# Side-chain swaps in a minibinder against an ArsR/SmtB transcription factor

The site on this ArsR/SmtB family transcription factor from Maritimibacter poses a problem of mixed chemistry. Its helices display aromatic rings and leucines close beside arginines and aspartates. A binder has to shield the oily groups from water while leaving each charge either solvated or paired with a suitable partner.

The target sequence: MSLVQTFAALADPTRLALVSQLAGGPANVSELSEAHSLSQPAISKHLKVLEKAGLIETTVQGQTRPRKLVANNLQQVDLWLNAFRSLWDARLDRLGDFLDDGEDLQ

The starting minibinder, 75 residues long: MTYEELRARLRAAGLPEVADFLVPRAPGDDPELWDTPAGRLQPAAFRVLRALSPATNRRYLELAERIRELVARSQ

Modelled complex:
């Protein structure tokens, strides 16, 4: 799994919303299109980006092709993101301290 | 203080990622409007982190405003 490709795929509000919905269960393109008020071609384009990154997969259920999350890959993303969050929270705190100390250097 | 000077001071204080990813490049620039660069892990992951963590996002927006005000006062 390429983290660079993975976070590029997730760094889009629509794709994050699609992942959030799929966390509640598989859905086909028609269902996702209605839920997100986007055309089916637009939804399909976003889903292809997520599938290429390995975050979702297409299954076959009768006449439908539901998309579902790839749980193992998402667990790895979650673990990495938790460490990254701790790092950035500390950086933001240090930025706050820096700005407090230097605010009157004009 | 210009944005360029602020970035240099942030790097000297050990905050090069803040300097590179959170400080505008010029007046009128908005890091929120930068394209998410393919092939750049930290900017992409930070946008995802902000989307998934309201606390981190609020703190970022607060600090981004303070940065803009600091530079504006030096005009």
């Amino acid at each position: 799994m390429s983290l660079v490709q993975t976070f590029a795929a997730l760094a889009d509000p629509t794709r994050l919303a699609l992942v959030s919905q799929l966390a509640g269960g598989p859905a086909n393109v028609s269902e996702l299109s209605e839920a997100h008020s986007l055309s089916q071609p637009a939804i399909s384009k976003h889903l292809k980006v997520l599938e290429k990154a390995g975050l979702i997969e297409t299954t076959v259920q009768g006449q439908t092709r539901p998309r579902k999350l790839v749980a193992n890959n998402l667990q790895q993303v979650d673990l990495w993101l938790n460490a990254f969050r701790s790092l950035w929270d500390a950086r933001l705190d240090r930025l706050g301290d820096f700005l407090d100390d230097g605010e009157d250097l004009q | 203080m210009t944005y360029e000077e602020l970035r240099a001071r942030l790097r000297a204080a050990g905050l090069p990622e803040v300097a590179d990813f959170l400080v505008p490049r010029a007046p009128g620039d908005d890091p929120e409007l930068w394209d998410t660069p393919a092939g750049r892990l930290q900017p992409a992951a930070f946008r995802v982190l902000r989307a998934l963590s309201p606390a981190t996002n609020r703190r970022y927006l607060e600090l981004a405003e303070r940065i803009r005000e600091l530079v504006a006062r030096s005009q």

In the starting complex, the binder's helix 1 lies against target F98, and its helix 2 meets W88, R91 and L95. Its helix 3 covers the target surface around F7, W80 and F84, while its helix 4 runs along L92, L95 and L99.

Every structure and every effect on binding described here comes from computer prediction, and none is measured. Each trial makes one or two swaps in the template, meaning the best design so far, which at first is the starting minibinder. Swaps always refer to binder residues.

Trial 1. F46→Y, in helix 3, gives a poorer predicted binder, so the template stays. Phenylalanine rests against target F84 and W88, and tyrosine keeps the same partners, so the contacts do not explain the loss. One possibility is that the added hydroxyl is awkward to accommodate beside these aromatic rings.

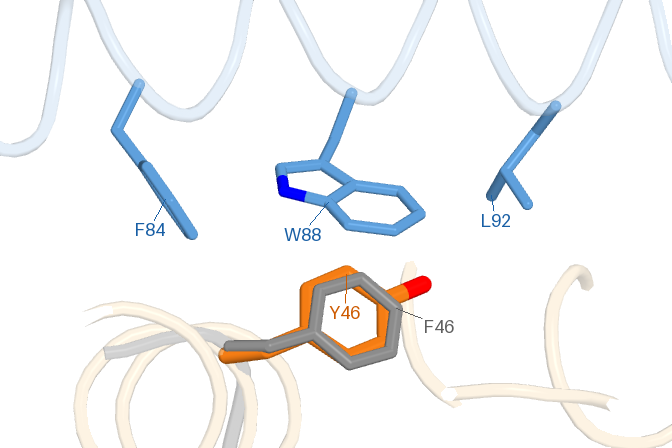
F46→Y is shown near target F84, W88 and L92, with the old side chain in gray, the new one in orange and the target's residues in blue. The close-ups each come from a single predicted structure, whose polar contacts are dashed; the description keeps to bonds found in a majority of the models.

Trial 2. F46→Y together with L70→K, in helix 4, is inferior by the score, and neither swap is kept. Y46 again meets target F84 and W88. Binder L70 only grazes target L99, and the lysine brushes L99, G102, E103 and Q106 without settling against them. Elsewhere, binder T56 loses its hydrogen bond to target D89, and binder I67 leaves target L95. The lysine does not rescue the tyrosine, though its own effect is not isolated.

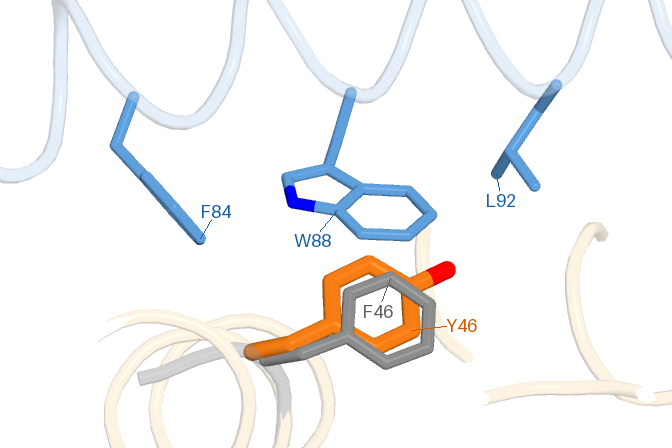
F46→Y, from the paired swap, appears beside target F84, W88 and L92.

Trial 3. With L22→F in helix 2 and I67→M in helix 4, the design is a poorer predicted binder and is set aside. Binder L22 leans on target W88, whereas phenylalanine lies against R91, L92 and L95. Methionine retains the isoleucine's contacts with target L95 and L99. Binder L10 and Y60 gain target L95 and L92 respectively, and binder R9 loses target F98. Leaving W88 may outweigh the new contacts, but either swap could be responsible.

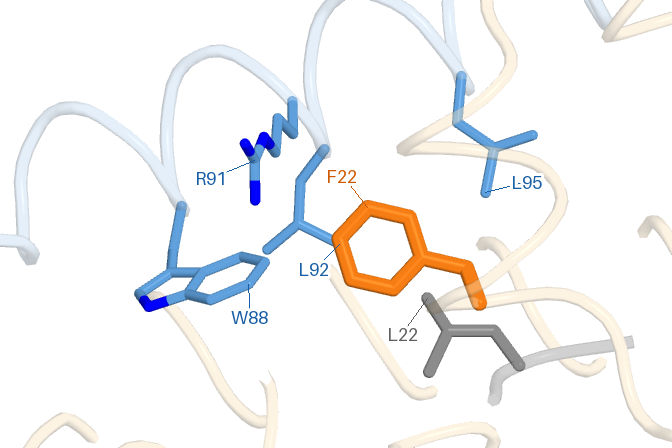
L22→F is drawn with target W88, R91, L92 and L95.

Trial 4. R73→K, near the end of helix 4, leaves predicted binding about the same, and the template is unchanged. Arginine only skims target E103, and lysine finds no lasting partner. A swap that preserves charge at the fringe of the interface probably has little to disturb.

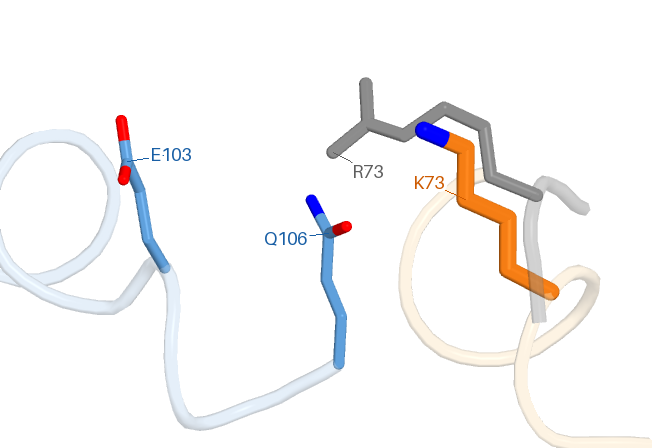
R73→K is shown with target E103 and Q106.

Trial 5. Combining L41→A in helix 3 with R59→K in helix 4 comes out about level by the score, and the pair is not adopted. Binder L41 reaches target L3, V4, F7 and W80, of which alanine retains only V4. Lysine, like the arginine before it, lies along target L92, and it adds a salt bridge to D93. The new charge pair may offset the lost packing, or both changes may matter little. A neutral pair does not show that each swap is neutral.

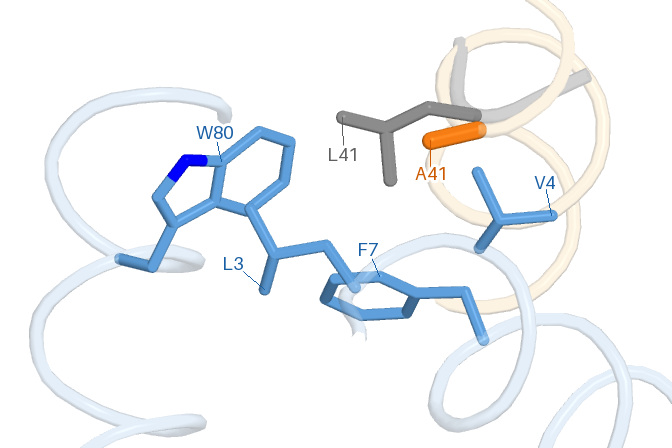
L41→A appears among target L3, V4, F7 and W80.

Trial 6. L22→F paired with A44→T, in helix 3, makes a far poorer predicted binder and is discarded. Phenylalanine again gives up target W88, this time for L92 and L95. Binder A44 sits against target F7, but threonine meets A11 instead, and binder L41 loses target L3 and V4. The branched, polar threonine may nudge helix 3 out of position, although the blame cannot be divided between the swaps.

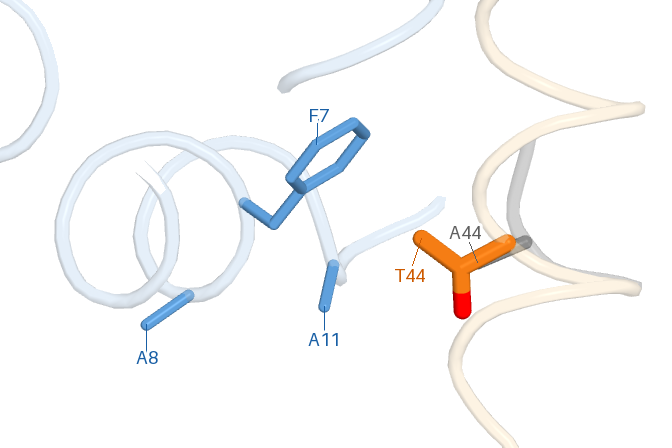
A44→T is seen beside target F7, A8 and A11.

Trial 7. After S74→N, at the tip of helix 4, the score is essentially unmoved, so serine stays. Both residues make only glancing contact with target Q106. Exchanging small polar side chains at such a peripheral spot seems to matter little.

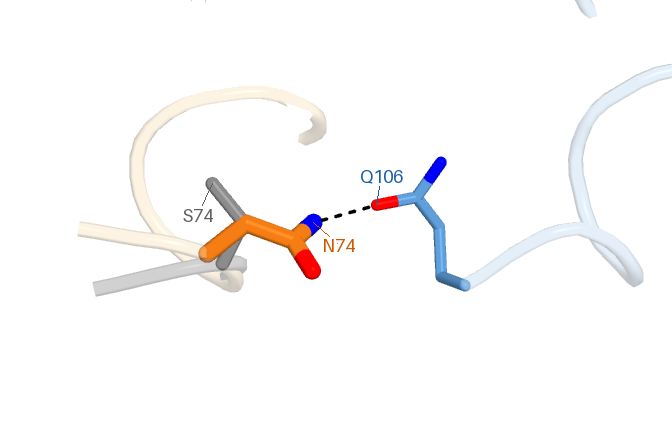
S74→N is drawn next to target Q106.

Trial 8. L49→Q, in helix 3, is far inferior by the score, and leucine is retained. Leucine presses against target F84 and R85. Glutamine keeps R85 and forms a hydrogen bond to target D89, but it loses F84, while binder V48 loses target A11. The hydrogen bond apparently cannot repay the lost nonpolar packing. Polar groups already bond well to water, so pairing them at an interface often brings little net gain.

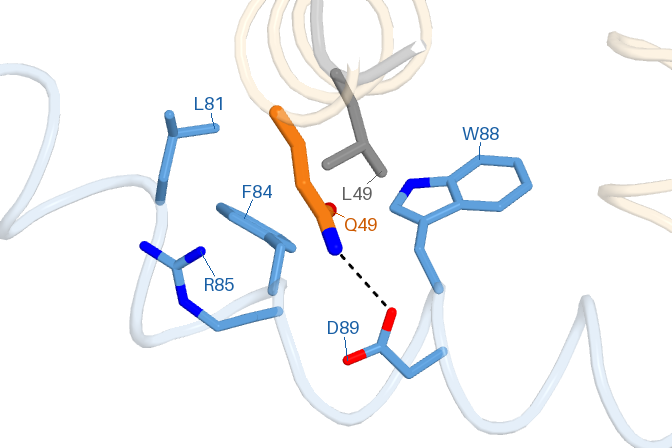
L49→Q is shown with target L81, F84, R85, W88 and D89.

Trial 9. L63→D, in helix 4, yields a far poorer predicted binder and is dropped. Leucine nestles against target L92 and L95, while the aspartate variant cannot be placed reliably on the target. The likely cause is the cost of putting a short, charged side chain against leucines, where it sheds water and finds no countercharge.

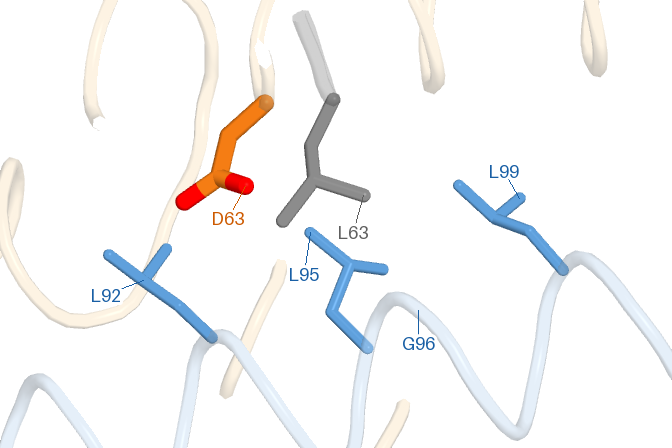
L63→D is shown near target L92, L95, G96 and L99, with the variant laid onto the earlier design's pose.

Trial 10. V48→K, in helix 3, proves far inferior by the score, leaving the template as it is. Valine fits against target F7, L10 and A11. With lysine, the prediction settles on no trustworthy arrangement, so there are no new contacts to read. A long, charged side chain presumably suits neither the shape nor the chemistry of this nonpolar patch.

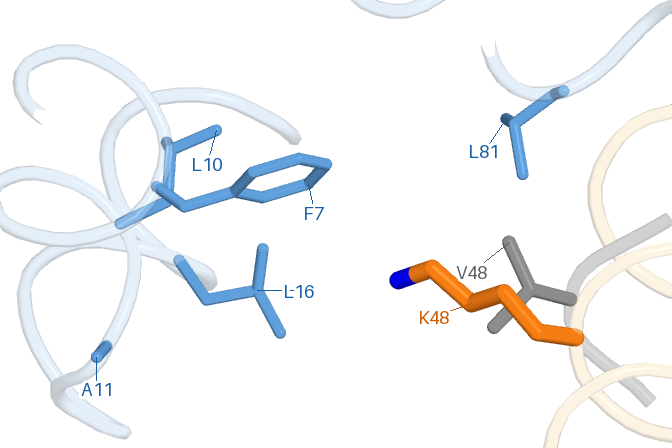
V48→K appears with target F7, L10, A11, L16 and L81.

Trial 11. Y60→V, in helix 4, produces a better predicted binder, which becomes the template. Tyrosine only brushes target L92, whereas the smaller valine sits firmly against it. The hydrogen bond from binder T56 to target D89 disappears, so an improvement does not require it. A compact aliphatic group seems to fit this spot better than a large ring with a polar tip.

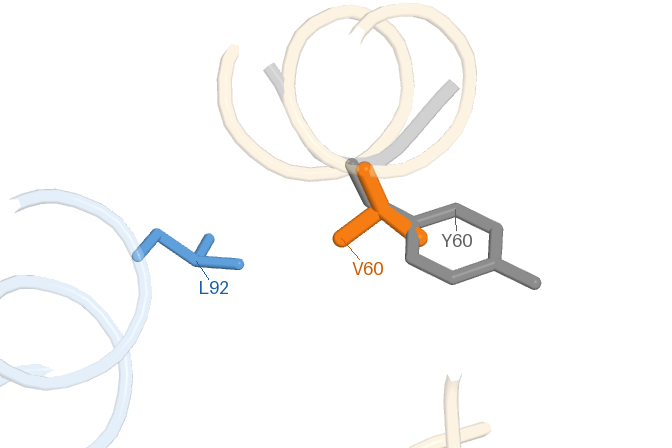
Y60→V is drawn beside target L92.

Trial 12. L22→I in helix 2, along with D35→S in a loop, is superior by the score, and both swaps join V60 in the template. Isoleucine keeps the leucine's contact with target W88 and adds L95, unlike phenylalanine, which reaches L95 but abandons W88. Neither aspartate nor serine at position 35 holds a stable contact. Elsewhere, binder M1 gains target L105, and binder W34 gains target A11 and D12. The isoleucine offers the more direct explanation, but the serine could help by altering the loop, and this trial cannot separate them.

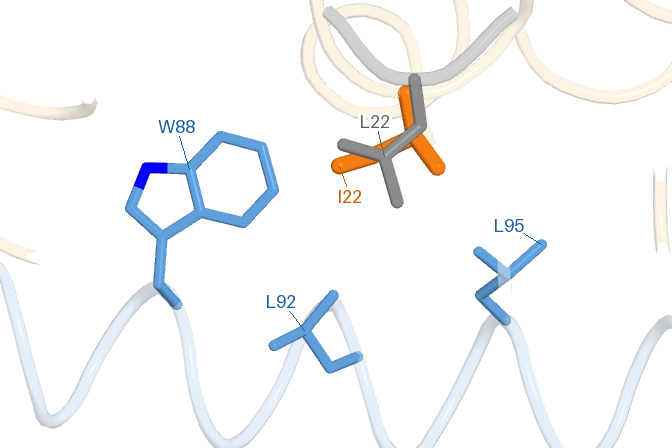
L22→I is shown with target W88, L92 and L95.

Trial 13. W34→P, in the same loop, is an equivalent predicted binder, or nearly so, and is not carried forward. Tryptophan lies against target A11, D12, P13 and L16, and proline has no persistent contact at all. The contacts alone do not explain this tolerance. Perhaps holding a flexible loop against the target costs about as much as the packing returns.

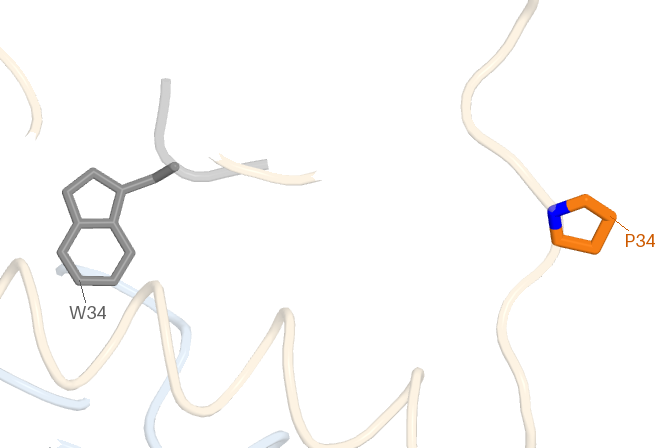
W34→P is shown with the old binder laid onto the new pose and no target residue near enough to draw.

Trial 14. L15→W, in the loop between helices 1 and 2, is a far poorer predicted binder, so leucine remains. Leucine rests along target R94, and the tryptophan variant has no dependable placement. Both side chains are hydrophobic, which points to size or shape as the trouble. The bulky indole may crowd the target or distort the binder's own turn.

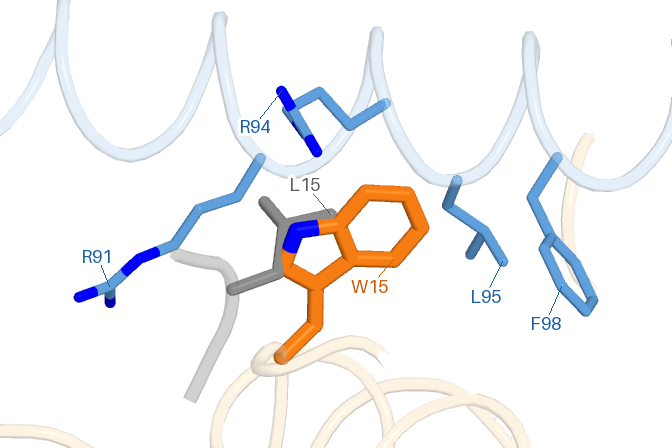
L15→W appears near target R91, R94, L95 and F98.

Trial 15. With L49→Y, in helix 3, the design is far inferior by the score and is not kept. In the current template, leucine contacts target F84, R85 and W88, and tyrosine loses W88. Binder R59 gains target D93, while binder W34 leaves target A11, D12 and P13, a loss that trial 13 suggests is tolerable. Taken with the glutamine result, this implies that position 49 prefers a fully nonpolar side chain of about leucine's size.

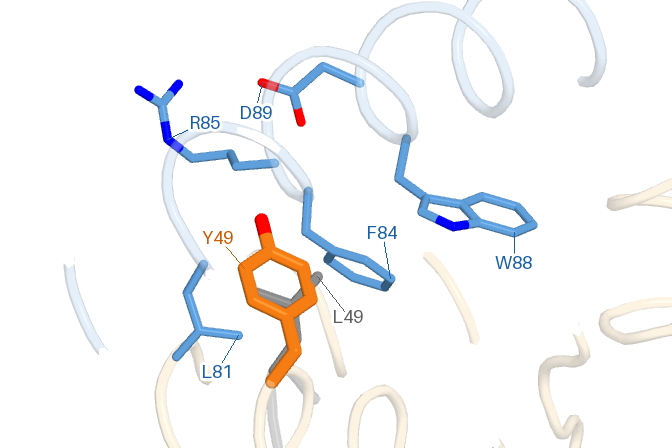
L49→Y is drawn among target L81, F84, R85, W88 and D89.

Trial 16. L70→P, in helix 4, results in a far poorer predicted binder, and the template stands. Leucine now lies against target L105, while the proline variant cannot be positioned with any certainty. Proline lacks the backbone amide hydrogen that a helix needs, so the damage probably extends beyond the side chain to helix 4 itself. The same residue is tolerated at position 34, in a loop.

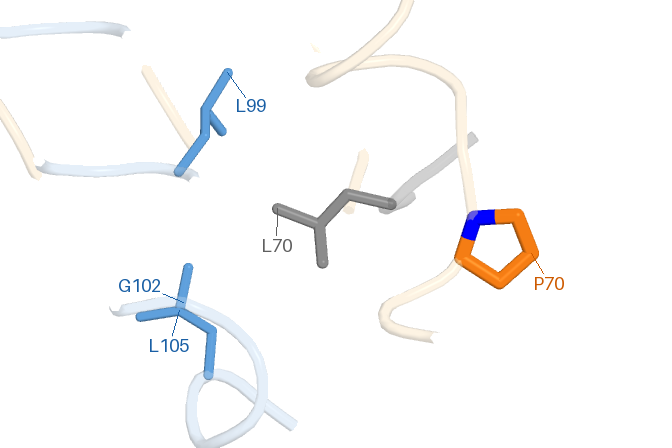
L70→P is shown near target L99, G102 and L105, with the variant superimposed on the earlier design's pose.

Trial 17. A45→L, in helix 3, is far inferior by the score, and alanine stays. Both residues touch target F7, W80 and F84. Binder V48 gains target L81, but binder I22 loses target L95, and binder W34 loses target A11 and D12. Alanine probably already fills the space beneath these rings, so a larger group may act as a wedge that shifts other parts of the interface.

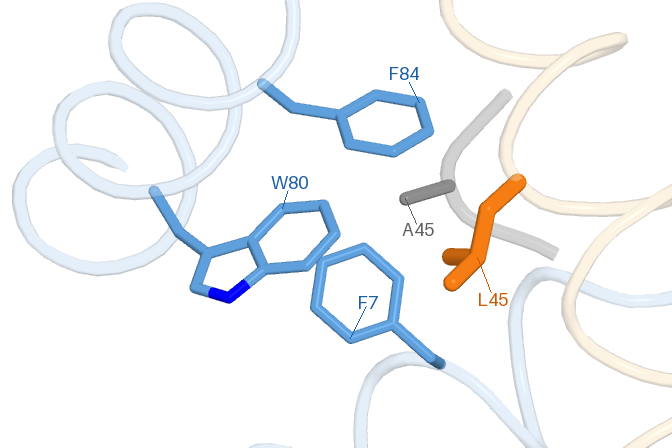
A45→L is seen with target F7, W80 and F84.

Trial 18. L63→F, in helix 4, gives a better predicted binder and enters the template. Phenylalanine keeps the leucine's contacts with target L92 and L95 and extends to G96 and L99. Binder I22 gains target L92 as binder V60 loses it, and binder W34 and F46 lose target D12 and F84 respectively. Glycine has no side chain, so target G96 plausibly leaves a hollow that the ring can cover. Set beside the aspartate result, this suggests a nonpolar site with room to spare.

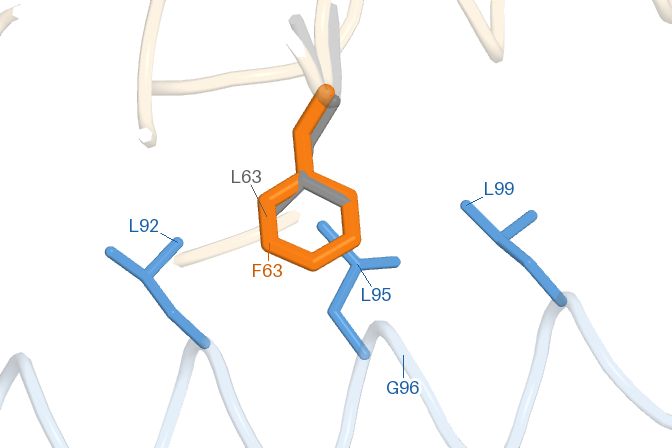
L63→F is drawn with target L92, L95, G96 and L99.

The best design overall carries L22→I, D35→S, Y60→V and L63→F. It is a far better predicted binder than the starting minibinder, and its interface is modelled with confidence.

Its sequence: MTYEELRARLRAAGLPEVADFIVPRAPGDDPELWSTPAGRLQPAAFRVLRALSPATNRRVLEFAERIRELVARSQ

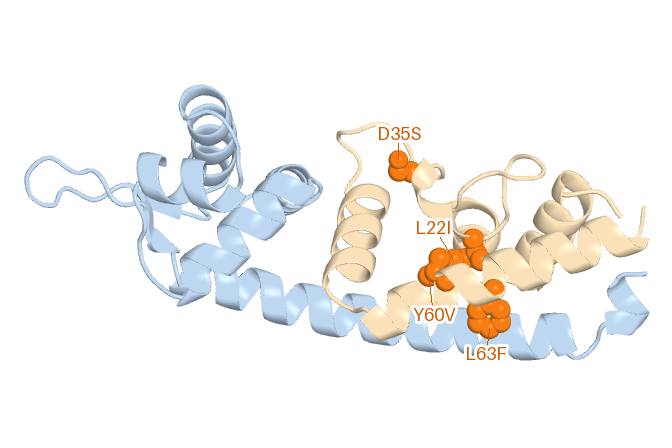
The whole final complex is shown with the target in pale blue, the binder in pale orange and the side chains that differ from the start as orange spheres.

For this target, the predictions favor nonpolar side chains sized to their positions. On binder helix 3, that means a small alanine at 45 beneath target F7, W80 and F84, valine at 48 against target F7, L10 and A11, and leucine at 49 against target F84, R85 and W88. Phenylalanine is preferred to tyrosine at binder position 46, and leucine to tryptophan at 15. On helix 4, the predictions favor phenylalanine at 63, spanning the target's leucines around G96, and a compact valine at 60, although its contact with target L92 does not persist. Isoleucine at binder position 22, bridging target W88 and L95, and alanine at 44 also look suitable, but that evidence comes only from paired swaps.

Around this core, binder E17, R59 and R66 form modelled salt bridges with target R91, D93 and D100 respectively, though no trial isolates their worth. Binder positions 34, 73 and 74 tolerate the swaps tried. The predictions disfavor charged or polar groups at 48, 49 and 63, extra bulk at 15 and 45, and proline within helix 4. A larger side chain appears to help only where the target has room for it.